Editing a minibinder against a WYL domain-containing protein

The surface this binder covers is mostly one long loop, acidic at its start and more hydrophobic farther along, together with parts of the neighbouring strands. It belongs to a WYL domain-containing protein from Bacteroidota. The binder is an 86-residue helical minibinder that meets it with helices 1 and 3.

Target sequence: MIALLTDAIQSQLLIEFEYDGGLRVVEPHCHGTSSKGNHVLRAYQVDGYSSTGKMGWKLYDVSKITSITVQEEKFLTLRPDYSRGDKGMVSIYHEL

Starting design: QNLSPEIQKLLRKLGEAAQIALELMAEVGASPEIRREYDELSRDMFEALGKAKSEAELHVIIQEFATGFVKMQRVLRKQLRALRAQ

Folding the sequences together gives this model.
């Protein structure tokens, strides 16, 4: 999982996965560990299920991600409101 | 008066994303509904770009429309794979 997410972030590839009862397509920007020791992914959701019906920034618990696939499509660049050094992470495996 | 190198690069990438979607549409024989979606997205993109007042606005617009074209590419590639599997 760490190598897969690092590669997707580094290559700016979309990823698709099941999360909380729905399929999601996201732009992975950063992953690391939270203060509780959980592996977390900061990503911008562009398609798929959202409990609020809204796309945009999400913080995913990687332990809840299933059926993950890296897509062929690249996202162009960082979202303009993205900031390095995600405050939800105490250590970072890889970030854009 | 010229746009920064960063914005120029992003505009080229946006154009490339749109072109890839167009080429995929031709290859799969895209439905009228998908063709209308592309035309509307392209029209809306050019209108938004023409109205932008700053590079910050351009960056947001480029990202929004790039997201749209990349989603179209994803749909079209799935259709192409399904056609080739027959």
């Amino acid at each position: 999982m760490i190598a897969l997410l690092t590669d997707a972030i580094q290559s700016q590839l979309l990823i698709e996965f099941e999360y909380d009862g729905g399929l999601r397509v996201v732009e992975p920007h950063c992953h690391g560990t939270s203060s509780k020791g959980n592996h977390v992914l900061r990503a911008y959701q562009v398609d798929g299920y959202s409990s609020t019906g809204k796309m945009g920034w999400k913080l995913y618990d990687v332990s809840k991600i299933t059926s993950i696939t890296v897509q062929e499509e690249k996202f162009l660049t960082l979202r303009p409101d993205y900031s390095r050094g995600d405050k939800g992470m105490v250590s970072i495996y890889h970030e854009l | 008066q010229n746009l920064s190198p960063e914005i120029q690069k992003l505009l080229r990438k946006l154009g490339e994303a749109a072109q890839i979607a167009l080429e995929l549409m031709a290859e799969v024989g895209a439905s009228p509904e998908i063709r209308r979606e592309y035309d509307e997205l392209s029209r809306d993109m050019f209108e938004a770009l023409g109205k932008a007042k700053s590079e910050a606005e351009l960056h947001v617009i480029i990202q929004e429309f790039a997201t749209g074209f990349v989603k179209m590419q994803r749909v079209l590639r799935k259709q192409l794979r399904a056609l080739r599997a027959q």

All structures and binding outcomes here come from computation, not from measurement. Each round edits the best design so far and is compared with it.

Round 1 tries Q73M in helix 3, where the glutamine only grazes target E73. The variant is predicted to bind much more weakly. It has no reliable placement on the target, and so faint an original contact does not explain the loss.

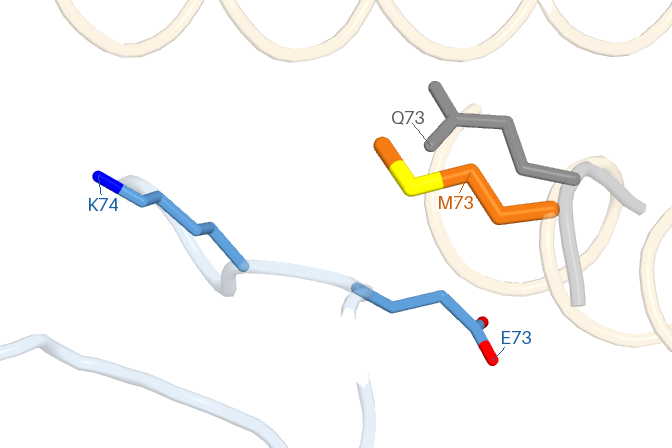
Q73M beside target E73 and K74, with the old side chain gray, the new one orange and target residues blue. Only one of the repeated predictions is pictured each time, with dashes for its possible hydrogen bonds; the description keeps to bonds found in a majority of the models.

Round 2 combines T67Q and Q73N. Binder T67 rests against target V46 and hydrogen-bonds to target R79, while binder Q73 skims target E73. Predicted binding is far weaker, with no dependable bound structure. The longer glutamine may fit poorly beside target R79, but either edit could be responsible.

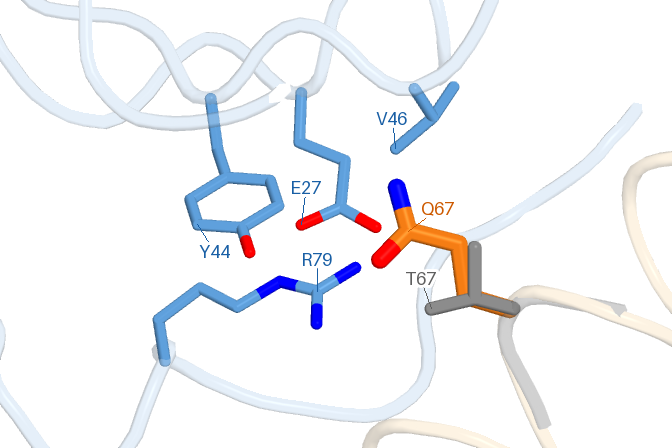
T67Q overlaid on the earlier pose, with target E27, Y44, V46 and R79.

Round 3 makes L14F and R77W. Binder L14, in helix 1, brushes target L76; binder R77, in helix 3, lies along target E72 and E73 and forms a salt bridge with the latter. This pair is predicted to bind much more weakly, and its position becomes uncertain. Removing a positive charge beside glutamates is a plausible cause, though the edits are not separated.

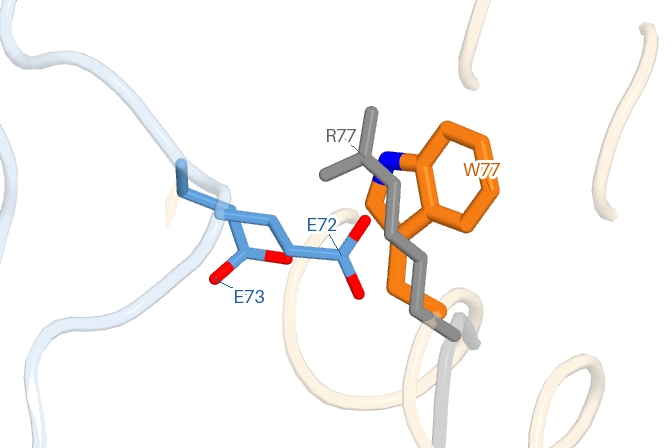
R77W overlaid on the earlier pose, with target E72 and E73.

Round 4 brings A66L and V70F to helix 3. The alanine sits against target L76, and the valine against target L14 and E73. Binding is predicted to be far weaker. No convincing complex emerges, perhaps because one or both larger side chains hold the helix away from the loop.

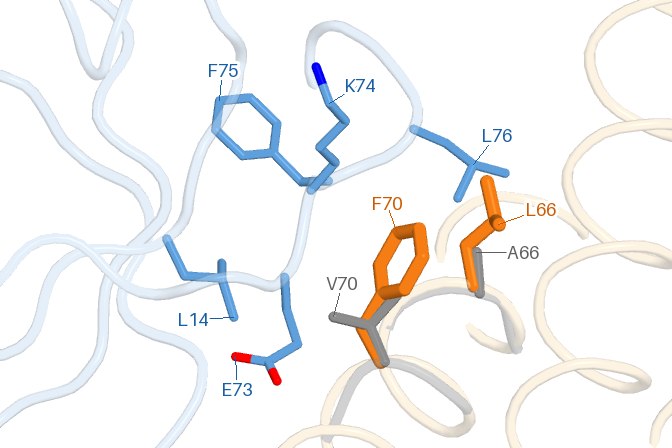
V70F and A66L overlaid on the earlier pose, with target L14 and E73 through L76.

Round 5 tests R77I alone, replacing the arginine that pairs with target E73. The design is predicted to bind much more weakly and cannot be placed with confidence. Like tryptophan, isoleucine is uncharged, which suggests that this acidic stretch needs a positive partner.

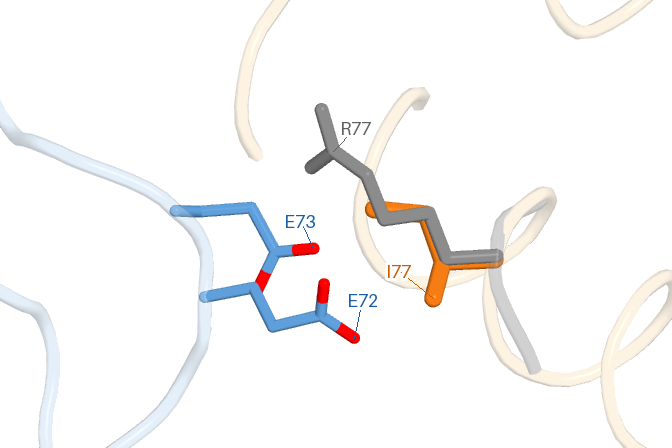
R77I overlaid on the earlier pose, with target E72 and E73.

Round 6 makes R74K in helix 3. On the target, this arginine forms a salt bridge with E16, hydrogen-bonds to Q71 and leans on V25 and E73. Much weaker binding is predicted, with no settled pose. Lysine keeps the charge, so arginine's reach and its flat, hydrogen-bonding tip probably matter too.

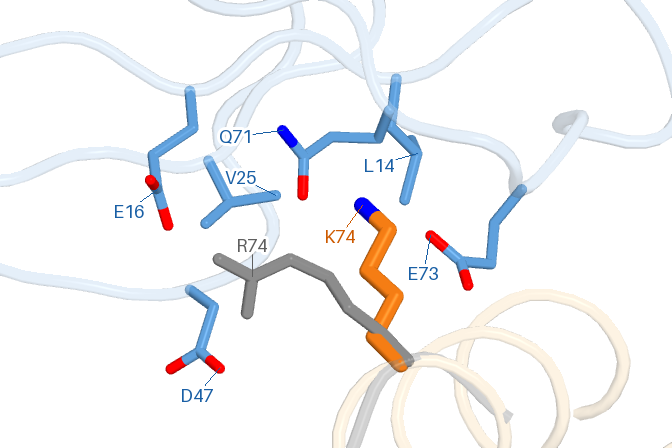
R74K overlaid on the earlier pose, with target residues including E16, V25, Q71 and E73.

Round 7 pairs A66I, at the alanine against target L76, with R74L, at the arginine reaching target E16 and Q71. The result is predicted to bind far more weakly, and its geometry is unresolved. Leucine cannot make arginine's polar contacts, which may be enough to explain this; the isoleucine's share is unknown.

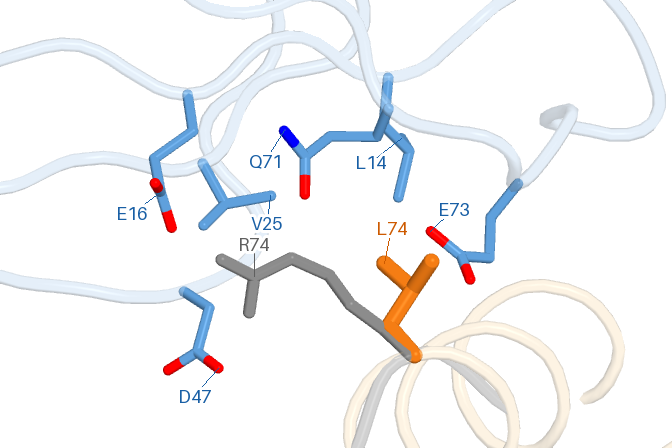
R74L overlaid on the earlier pose, with target residues including E16, V25, Q71 and E73.

Round 8 tries H59L, at a helix 3 histidine resting on target P80. Predicted binding stays about the same, and the edit is not kept. The leucine just grazes target T77, while binder Q63 trades its hydrogen bond to that residue's backbone for a packing contact. The histidine seems dispensable.

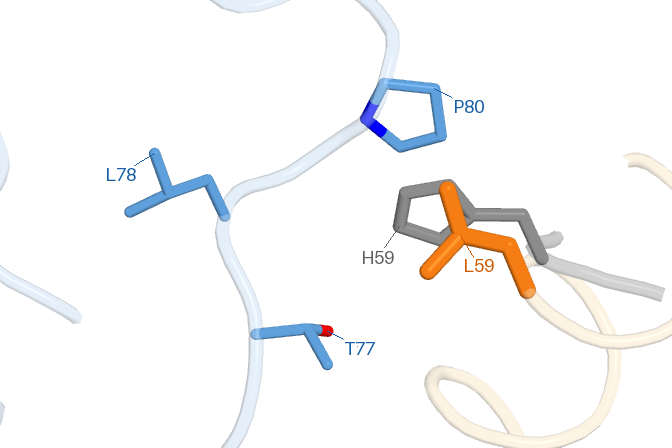
H59L with target T77, L78 and P80.

Round 9 makes L14K, at the binder leucine lightly touching target L76. The variant is predicted to bind much more weakly. It finds no reliable pose, and the slight contact hardly explains why. A charge here might disturb packing between the binder's own helices.

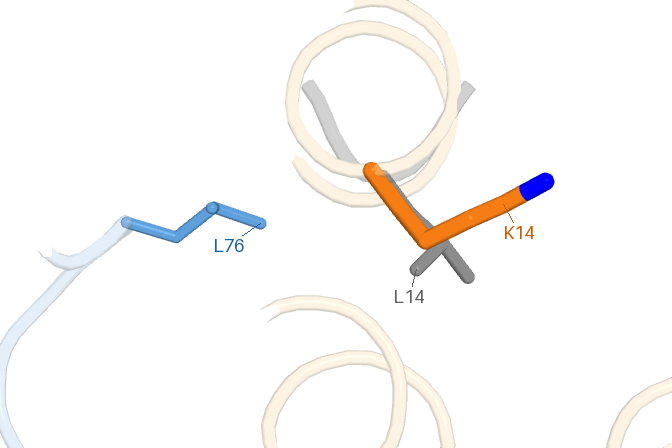
Binder edit L14K overlaid on the earlier pose, with target L76.

Round 10 tests K78V, at a helix 3 lysine that forms a salt bridge with target E16. The prediction is for far weaker binding, so the starting design remains the best design so far. With no trustworthy pose, the cause is unclear: lost positive charge could matter, as could valine's poor fit in helices.

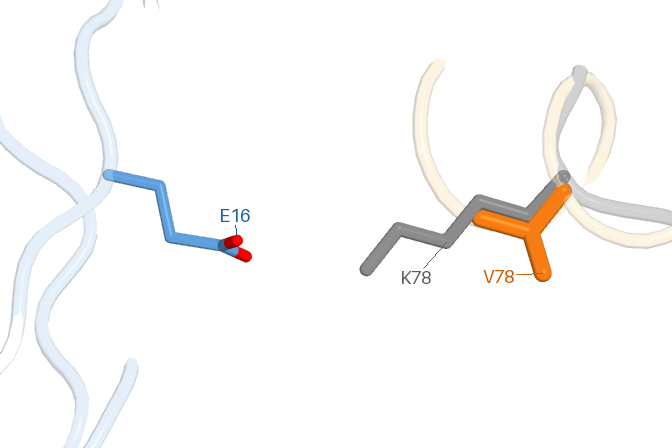
K78V overlaid on the earlier pose, with target E16.

Round 11 makes A17F in helix 1, where the alanine scarcely reaches target L76. This design is predicted to bind much more tightly, and the edit carries forward. The phenylalanine lies against target K74, F75 and L76, probably burying surface that alanine leaves open. Binder R74 gains a salt bridge to target E73. Binder K78 loses its bridge to target E16, so that bridge alone is unlikely to explain round 10.

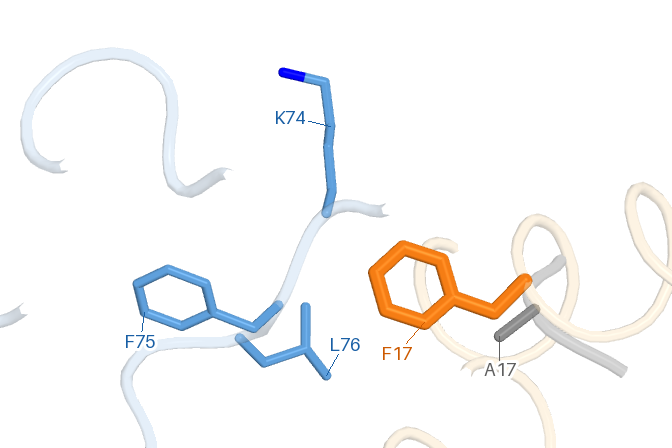
A17F with target K74, F75 and L76.

Round 12 tries R74H. The arginine now bridges target E16 and E73 while still contacting target V25 and Q71. Binding is predicted to weaken greatly. Histidine offers the glutamates hydrogen bonds in place of salt bridges, likely a poor trade in so acidic a spot. Binder V70 also loses touch with target E73, although binder K71 settles against target V46 and binder K78 regains target E16.

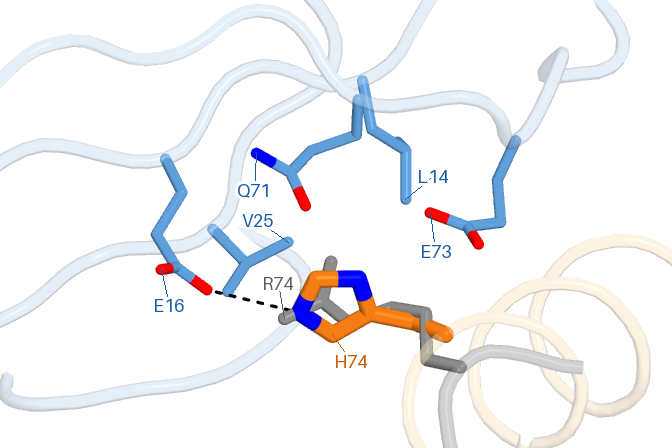
R74H with target L14, E16, V25, Q71 and E73.

Round 13 combines L10Y and T67D. Binder L10, in helix 1, has no consistent target contact at this stage, and binder T67 still meets target V46 and R79. Together the edits are predicted to make the design bind more tightly, and both are kept. The tyrosine lies against target L76 and L78 and hydrogen-bonds to target T77. The aspartate forms a salt bridge with target R79, though it sits near the like charge of target E27. Binder H59 picks up target L78, while binder V70 loses target L14 and binder K71 loses its hydrogen bond to the backbone of target V46. Either new side chain could supply the gain.

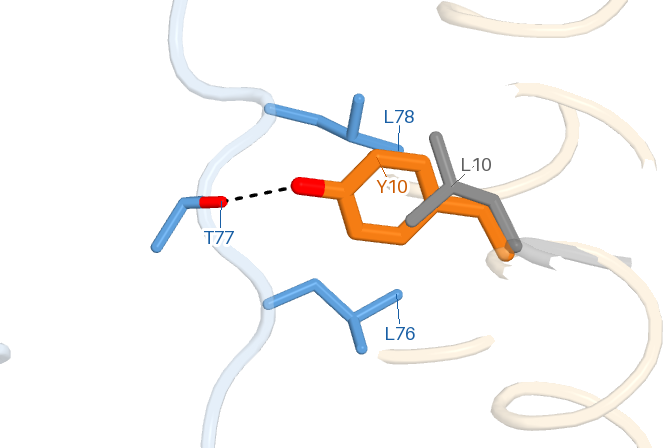
L10Y with target L76, T77 and L78.

Round 14 joins R74H with R81N in helix 3. Binder R74 pairs with target E16 and E73, and binder R81 with target E72. The variant is predicted to bind far more weakly. Histidine again substitutes hydrogen bonds for salt bridges, and the asparagine makes no lasting contact. New bridges from binder R77 to target E72 and binder K78 to target E16 apparently cannot compensate. R74H is costly alone, so the effect of R81N remains unclear.

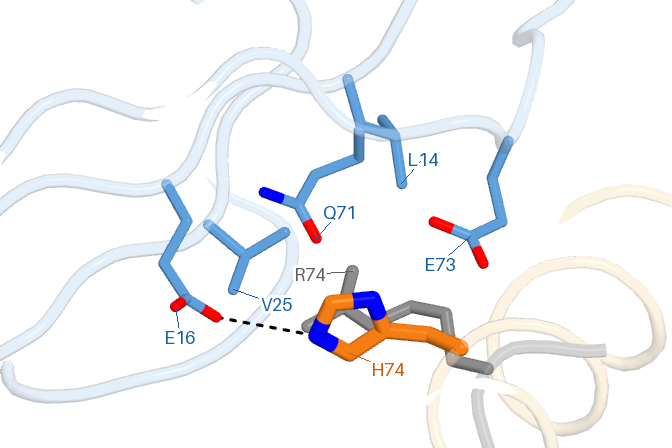
R74H with target L14, E16, V25, Q71 and E73.

Round 15 makes H59Y and V70Y, at residues that touch target L78 and E73 respectively. Predicted binding is much weaker, with no well-defined complex. As in round 4, an aromatic ring at binder position 70 may crowd the loop, but neither round isolates it.

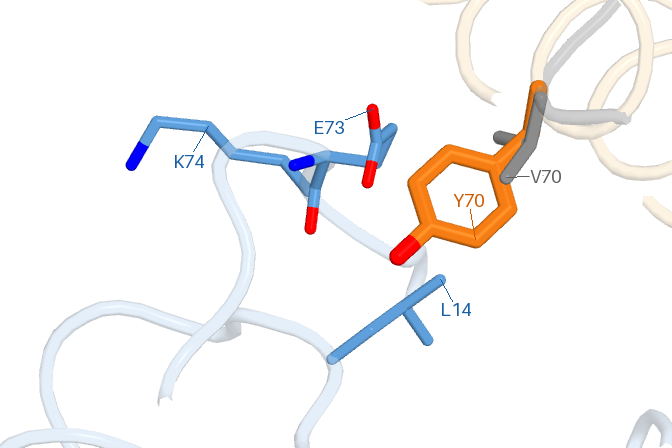
V70Y overlaid on the earlier pose, with target L14, E73 and K74.

Round 16 pairs I34T with V70I. Binder I34, in helix 2, makes no regular target contact, and binder V70 rests on target E73. The design is predicted to bind more weakly and is set aside. The threonine stays off the target and the new isoleucine still touches target E73, so the contacts do not explain the drop.

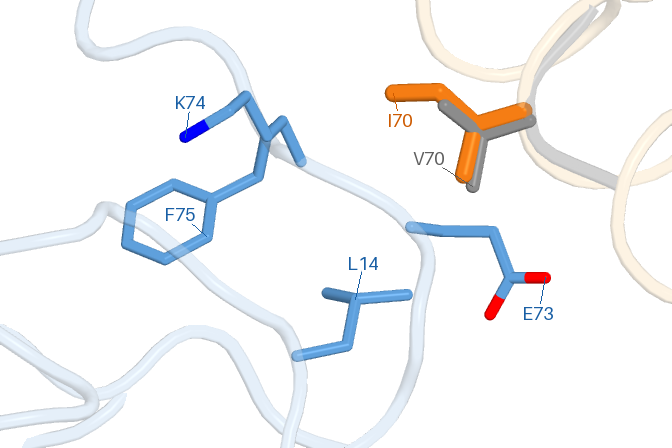
V70I with target L14, E73, K74 and F75.

The best design overall comes from round 13 and carries L10Y, A17F and T67D. It is predicted to bind much more tightly than the starting design, with a confidently modelled interface.

Final design: QNLSPEIQKYLRKLGEFAQIALELMAEVGASPEIRREYDELSRDMFEALGKAKSEAELHVIIQEFADGFVKMQRVLRKQLRALRAQ

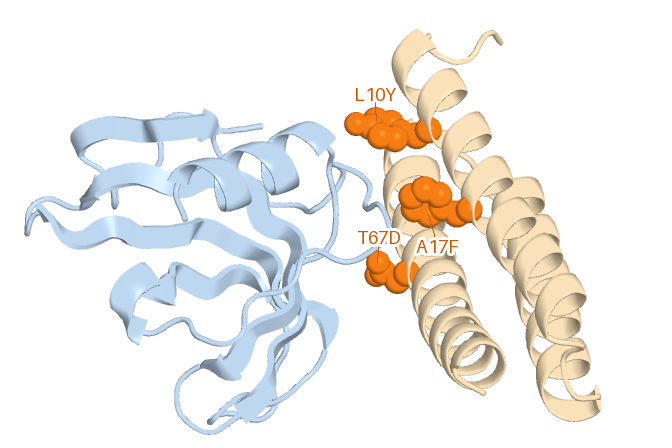
The final complex, with the target pale blue, the binder pale orange and the side chains from L10Y, A17F and T67D as orange spheres.

Against the target's acidic patch of E16, E72 and E73, the predictions favor arginines on helix 3. Binder position 74 is the clearest case, since even lysine cannot stand in. Binder R77 also appears important, and binder R81 adds a salt bridge whose value is not tested alone. Along target K74 to L78, they favor aromatic side chains on helix 1: phenylalanine at 17 has direct support, while tyrosine at 10 shares its credit with the helix 3 aspartate at 67, which faces target R79.

The predictions also lean toward keeping small side chains at binder positions 66 and 70, though that evidence comes only from paired edits. Binder position 59 tolerates leucine. The changes to avoid are replacing binder R74, making binder R77 hydrophobic, and the edits L14K, Q73M and K78V, each of which is predicted to cost far more than its contacts would suggest.